Nanobody design against a Nocardia acyl carrier protein

Target, an acyl carrier protein from Nocardia (possibly a single domain of it): MTHNRIHTSSEVTDTVLRMFGTELDTEVRPHDAISDLSAIDSVKLMRLVTDLEDHYRISLDDDAVFTVTTVGDLIDLVSTTLDSQP

Starting nanobody (VHH): QVQLVESGGGVVQPGRSLRLSCAASGSDFTLYVMGWYRQAPGKQRELVASINIGIGSTNYADSVKGRFTISRDNSKNTMYLQMNSLKPEDTAVYYCYAIAGVLDSLGRRKRDVYWGQGTQVTVSS

Modelled complex:
């Protein structure tokens, strides 16, 4: 029953932190500025965003994606997008 | 589609400067990011510098901070990399890249990464 998942703010947080941590091979926190993560660049960010879109079956707004500053901002964008889906 | 054309590569002595250019062209696209990667023989492609088109923020690899400057002109579709105080370890093929949204046939904007053909920079005494 894969379509019955509940997407809480806590579950979204854990998923985003795990995906960033795996890509960057380091521990990542919501308050981390994306620009301060030494291994991240815009291409890696785009890949992470695409993976999140695939995981949640959502489409994130491109202008919002490229204006986020912290990992927490991205978590909020994902949560808000999930909440706005019927 | 977005097409990226680099220019300005060459062979220079250590301590000298080069200026790379990248022009983006196409129809029905919005640029979000432009930047440069480089790849030296036997190494993986690495970020050199990038600029966020919307907010203007820049990002640099630690190895080039203070020596390289990324900028764009008033047309917003041409980007430059000023490379000062060049070192032999800067020798690589330099690739322009862009993250852009391109309208598909259904009017939906699809985000993707676009790459230029690469331009060789060789720093040798």
């Amino acid at each position: 029953m894969t379509h019955n998942r509940i997407h809480t703010s806590s579950e979204v947080t854990d998923t985003v932190l795990r995906m960033f941590g795996t890509e960057l091979d380091t521990e990542v926190r919501p308050h981390d500025a994306i620009s301060d993560l030494s291994a991240i660049d815009s291409v890696k960010l785009m890949r992470l965003v695409t993976d999140l879109e695939d995981h949640y079956r959502i489409s994130l707004d491109d202008d919002a994606v490229f204006t986020v500053t912290t990992v927490g901002d991205l978590i909020d964008l994902v949560s808000t997008t999930l909440d706005s889906q019927p | 589609q977005v097409q990226l054309v680099e220019s300005g590569g060459g062979v220079v002595q250590p301590g000298r400067s080069l200026r790379l250019s990248c022009a983006a062209s196409g129809s029905d696209f919005t640029l979000y990011v432009m930047g440069w990667y480089r790849q030296a023989p036997g190494k993986q492609r690495e970020l050199v510098a990038s600029i966020n088109i919307g907010i203007g923020s820049t990002n640099y690899a630690d190895s080039v901070k203070g020596r390289f400057t990324i900028s764009r002109d008033n047309s917003k579709n041409t980007m430059y990399l000023q490379m000062n105080s060049l070192k032999p370890e800067d020798t690589a093929v330099y690739y322009c890249y862009a993250i852009a949204g391109v309208l598909d046939s259904l009017g939906r904007r699809k985000r993707d990464v676009y790459w230029g053909q690469g331009t060789q920079v060789t720093v040798s005494s």

The site is mostly helical, with hydrophobic target residues V43, M46 and F66 among the acids D41, E53, D62 and D63. The starting binder covers the hydrophobic residues largely with CDR1 and CDR3, while its framework reaches target D41. Residues are numbered sequentially along each chain, not by an antibody scheme. All structures and binding outcomes here are predictions from modeled complexes, not measurements. Each variant is made from the best design so far, called the parent sequence.

From what the model says, I55L+G101S likely enhances binding. In CDR2, I55 only grazes target T67, whereas L55 rests against it. In CDR3, S101 comes just within reach of target D62, and binder Y32 also gains contact with target D63. Leucine's shape may fit better here, but neither edit is tested alone. Both enter the parent sequence.

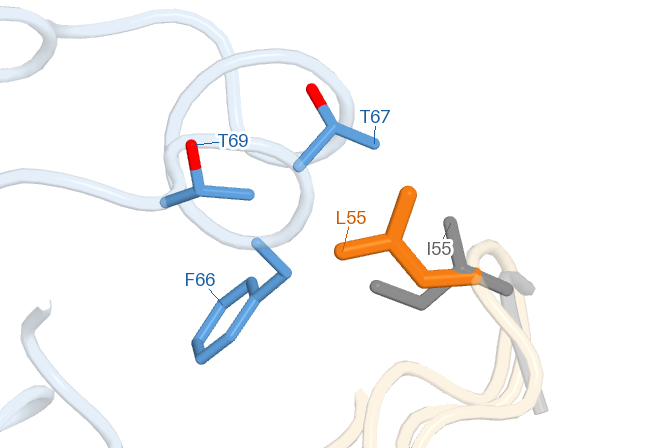
I55L beside target F66, T67 and T69, with the old side chain in gray, the new one in orange and target residues in blue. Throughout, dashed lines are the polar contacts of just the one model drawn; the description keeps to bonds found in a majority of the models.

L55N+I99T, compared with the parent sequence, is predicted to reduce affinity sharply. N55 loses hold of target T67, and binder Y32 loses target D63. In CDR3, T99 still meets target S42, M46 and F66, but a smaller, more polar side chain probably suits that largely hydrophobic patch less well. Neither edit is kept.

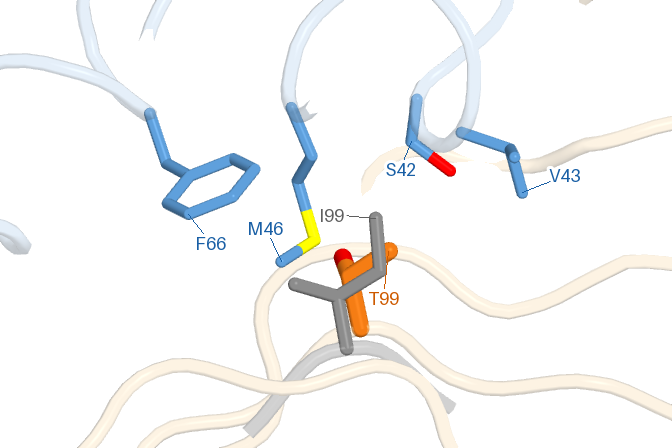
I99T with target S42, V43, M46 and F66.

The binder with Y32L+R109Q is expected to underperform the parent sequence. In CDR1, L32 keeps the tyrosine's contacts with target D62 and F66 but misses D63. In CDR3, R109 forms a salt bridge to target D62 and a hydrogen bond to the backbone of target L60, while neutral Q109 merely brushes D62. Either loss could matter, and the parent sequence stays.

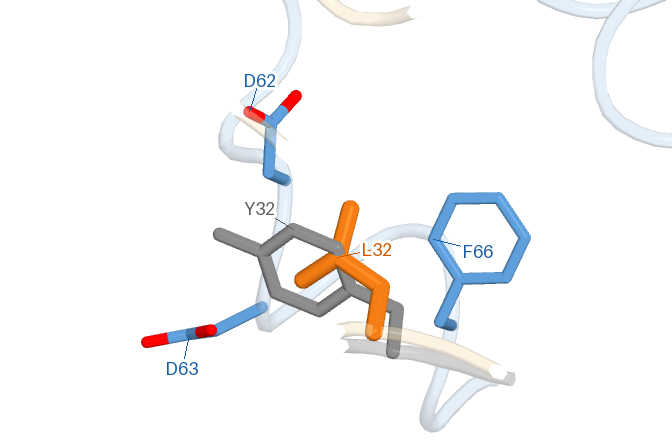
Y32L with target D62, D63 and F66.

The model indicates that N52Q+I99R likely diminishes binding greatly. The nanobody settles in a different orientation. In CDR2, the hydrogen bond from N52 to the backbone of target F66 gives way to one from Q52 to target D61. R99 keeps target M46 but leaves S42 and F66, instead bonding to target T50 and pairing with E53 and D62. These new polar contacts apparently cannot make up for the original fit, and the edits are dropped.

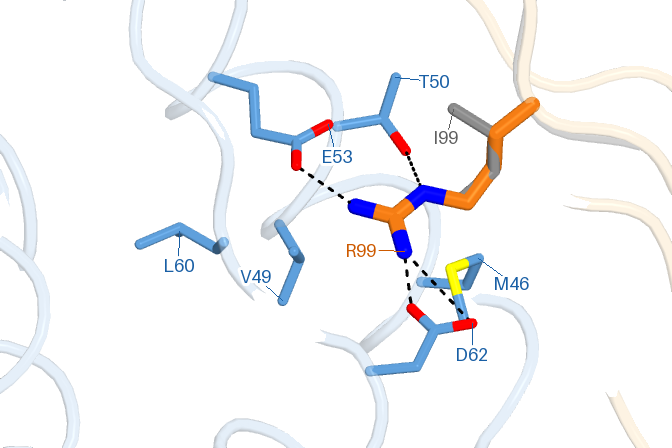
I99R near target M46, T50, E53 and D62, with the old binder overlaid on the new pose.

Relative to the parent sequence, Y32N+V113Y is predicted to lower affinity substantially. In the parent sequence, Y32 lies against target D62, D63 and F66, and V113 in CDR3 against target V43 and M46. The variant cannot be placed reliably, so its contacts are unknown. Asparagine may be too small to replace the ring, or tyrosine too large to replace the valine.

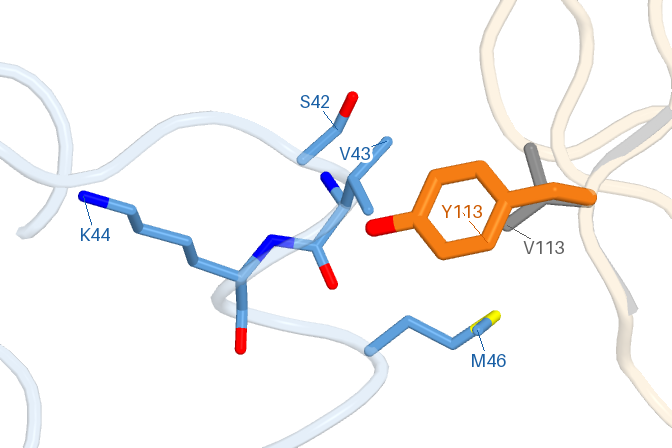
V113Y near target V43 and M46, with the variant overlaid on the earlier design's pose.

The binder with N52R+S101N+V113G is predicted to fall far short of the parent sequence. No dependable complex emerges. Glycine removes the side chain that covers target V43 and M46, and arginine may be too long to reproduce binder N52's bond to the target backbone. The contribution of S101N, near target D62, cannot be separated from these.

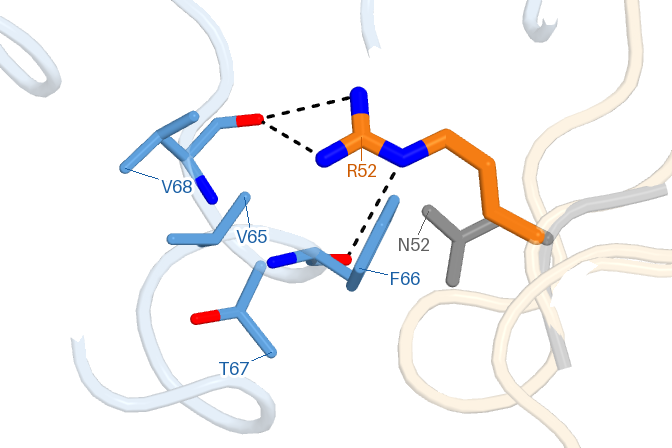
N52R with target V65, F66, T67 and V68.

According to the model, Y32R+R111L+V113W likely weakens binding severely. The binding geometry is left uncertain. In the parent sequence, R111 in CDR3 lies along target M46 and F66 and forms salt bridges with E53 and D62, a charge pairing that leucine cannot supply. Losing the ring at binder position 32 and adding bulk at 113 may also contribute.

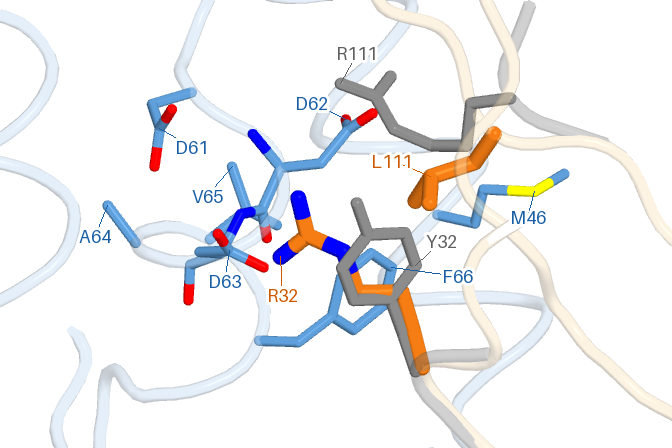
R111L and Y32R near target M46, D62, D63 and F66, overlaid on the earlier design's pose.

I99L+V113Y, set against the parent sequence, is predicted to cut affinity steeply. Binder I99 and V113 together cover target S42, V43, M46 and F66, and the variant has no trustworthy placement. Both replacements remain largely hydrophobic, which suggests that shape and size also matter on this patch. The parent sequence still carries only I55L+G101S.

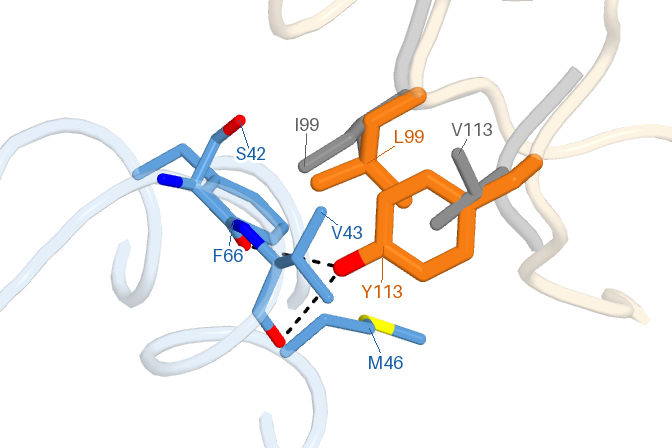
I99L and V113Y with target S42, V43, M46 and F66.

From what the model says, G54N+V102T likely strengthens binding. G54 in CDR2 has no stable contact, but N54 lies against target F66 and hydrogen-bonds to target T67 and the backbone of D63. Binder position 102 in CDR3 makes no lasting contact before or after. The new amide, able to donate and accept hydrogen bonds, is a plausible explanation, though no variant isolates it. Both edits are carried forward.

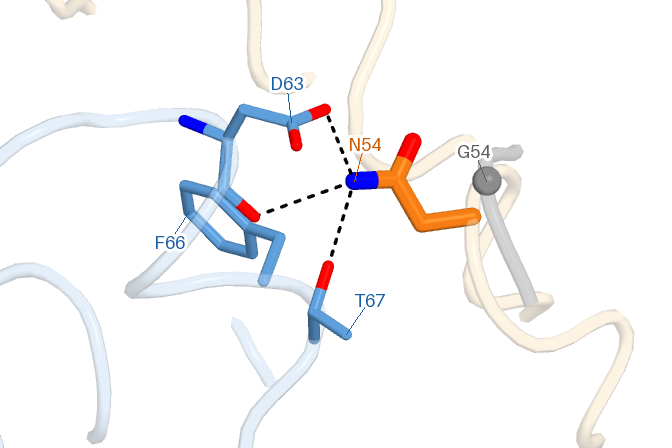
G54N with target D63, F66 and T67.

I99P+S101N, compared with this parent sequence, is predicted to reduce affinity greatly. The model gives no reliable arrangement for the variant. Proline could distort CDR3 where I99 meets target M46 and F66, and asparagine could upset the hydrogen bond that binder S101 now makes to target D62. Both edits are discarded.

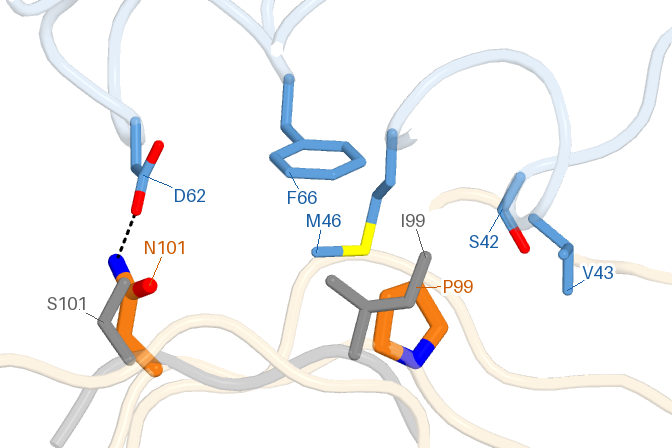
I99P and S101N with target S42, M46, D62 and F66.

The binder with V33S+R108Q+D112G is expected to bind less well than the parent sequence. In CDR1, V33 sits against target S42 and F66, while S33 trades that packing for a hydrogen bond to S42. In CDR3, position 108 stays clear of the target and 112 only skims target M46, before and after. Binder I99 gains target V43, but binder R111 loses target F66 and binder V113 loses target V43. This hints at a less favorable seating of the loop, and the set is not adopted.

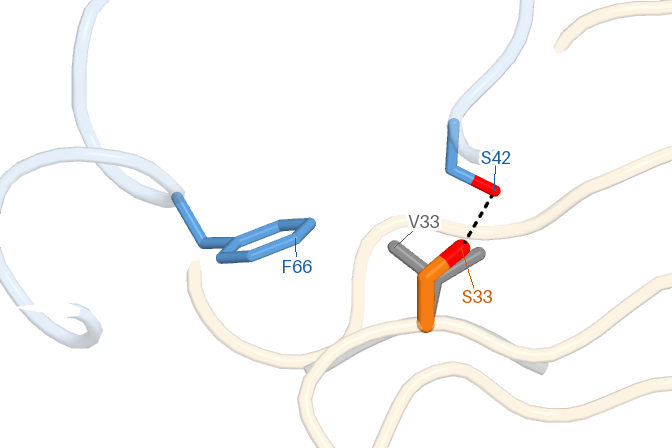
V33S with target S42 and F66.

By the model's account, L55F+S101N likely diminishes binding by a wide margin. In the parent sequence, L55 contacts target T67 and T69, and S101 bonds to target D62. The variant's position is unresolved. The phenyl ring may be too bulky, but every variant containing S101N fares badly, so either edit could be responsible.

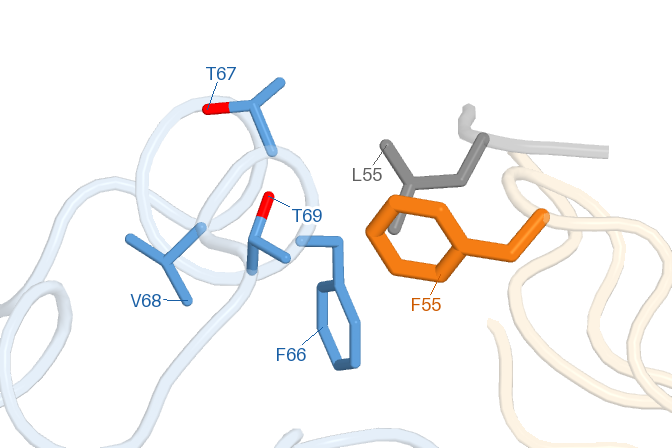
L55F with target F66, T67, V68 and T69.

Against the parent sequence, D28G+Y32N+N54I is predicted to bring a large loss of affinity. There is no credible complex to inspect. D28 in CDR1 has no stable target contact to lose. Isoleucine, however, cannot make binder N54's side-chain hydrogen bonds, and Y32N removes a ring from target D62, D63 and F66, so two neighboring holds may weaken together.

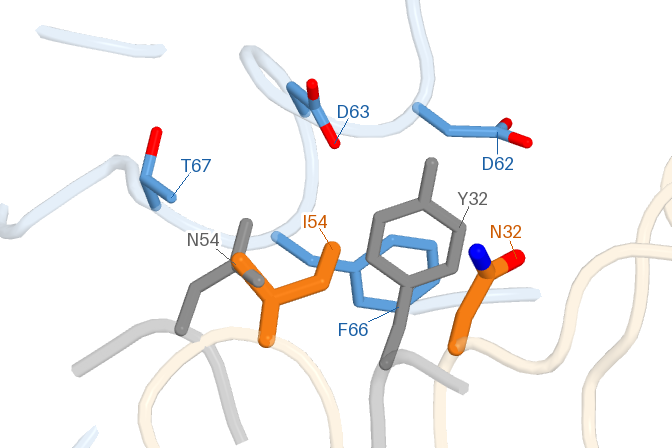
Y32N and N54I with target D62, D63, F66 and T67.

The binder with Y32L+N59W is computed to trail far behind the parent sequence. Its docking is too uncertain to interpret. Y32L gives up target D63 in the earlier variant that carries it, and tryptophan may not fit where N59 in CDR2 just reaches target I40. The parent sequence is unchanged.

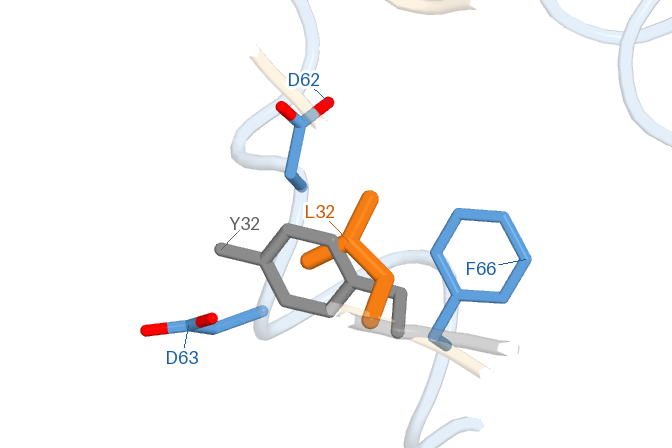
Y32L beside target D62, D63 and F66.

The model suggests that T30I+V33S+G56D likely enhances binding. Positions 30 in CDR1 and 56 in CDR2 have no stable target contact before or after, and S33 only grazes target F66. The gains appear in the framework, where binder Y37 adds hydrogen bonds to the backbone of target S42 and V43, and binder L47 moves from target D41 to A39. Binder I99 loses target S42. A small shift in seating may help, but the edited residues' own contacts do not explain the result, and V33S also occurs in a variant that fares worse. All three edits are kept.

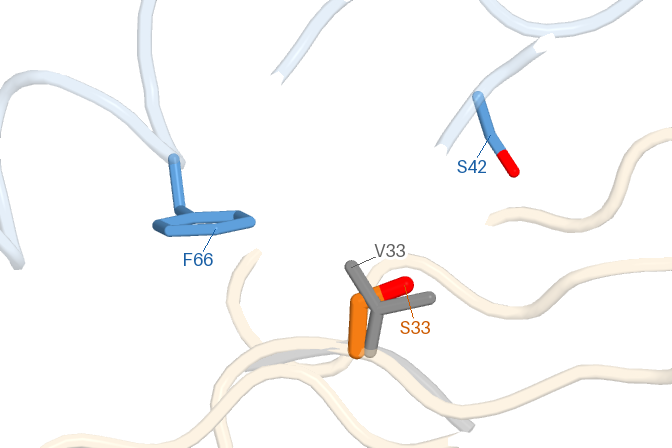
V33S beside target S42 and F66.

Y32R+L55A+R111D, compared with the parent sequence, is predicted to reduce affinity drastically. The model finds no convincing placement. Aspartate puts a negative charge where binder R111 pairs with target E53 and D62, probably causing repulsion. Alanine offers little to target T67 and T69, and the ring at binder position 32 is gone as well. The edits are rejected.

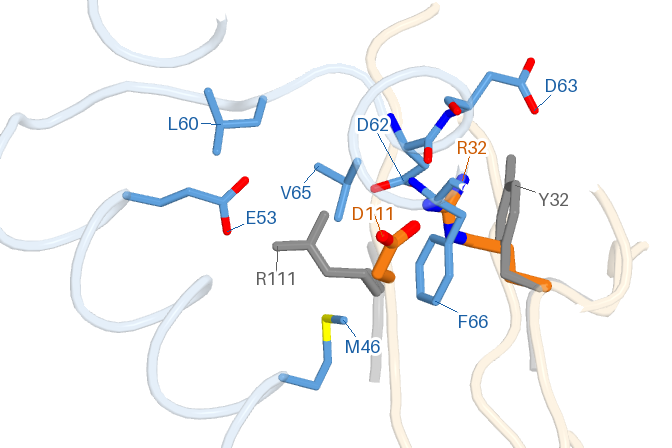
R111D and Y32R near target M46, E53, D62, D63 and F66, overlaid on the earlier design's pose.

The best design overall carries T30I+V33S+G54N+I55L+G56D+G101S+V102T. It is predicted to bind far better than the starting nanobody, and its interface is modeled with confidence.

Final sequence: QVQLVESGGGVVQPGRSLRLSCAASGSDFILYSMGWYRQAPGKQRELVASININLDSTNYADSVKGRFTISRDNSKNTMYLQMNSLKPEDTAVYYCYAIASTLDSLGRRKRDVYWGQGTQVTVSS

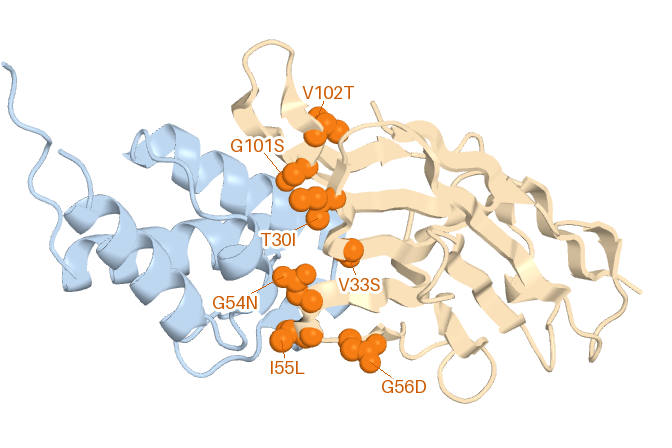
The final complex, with the target in pale blue, the binder in pale orange and side chains that differ from the start as orange spheres.

The predictions favor a binder that keeps its central contacts and adds to them through CDR2. Target V43, M46 and F66 suit branched hydrophobic side chains, as in binder I99 and V113. Target E53 and D62 suit the long, positive side chain of binder R111, and the surface of target D62, D63 and F66 suits the aromatic ring of binder Y32. In CDR2, the favored residues are short amides at 52 and 54, which bond to the target backbone, and leucine at 55 against target T67 and T69. Binder Y37, L47, Y97 and W115 cover the target from A39 to V43, though no variant tests them.

Since the edits all come in groups, the cautions for single positions are inferences. The predictions disfavor replacing binder Y32 or I99, removing or reversing the charge at 111, putting glycine or a large aromatic at 113, lengthening the side chain at 52, and placing asparagine at 101. Although the site is acidic, every variant that adds arginine at binder position 32, 52 or 99 is predicted to bind far more weakly.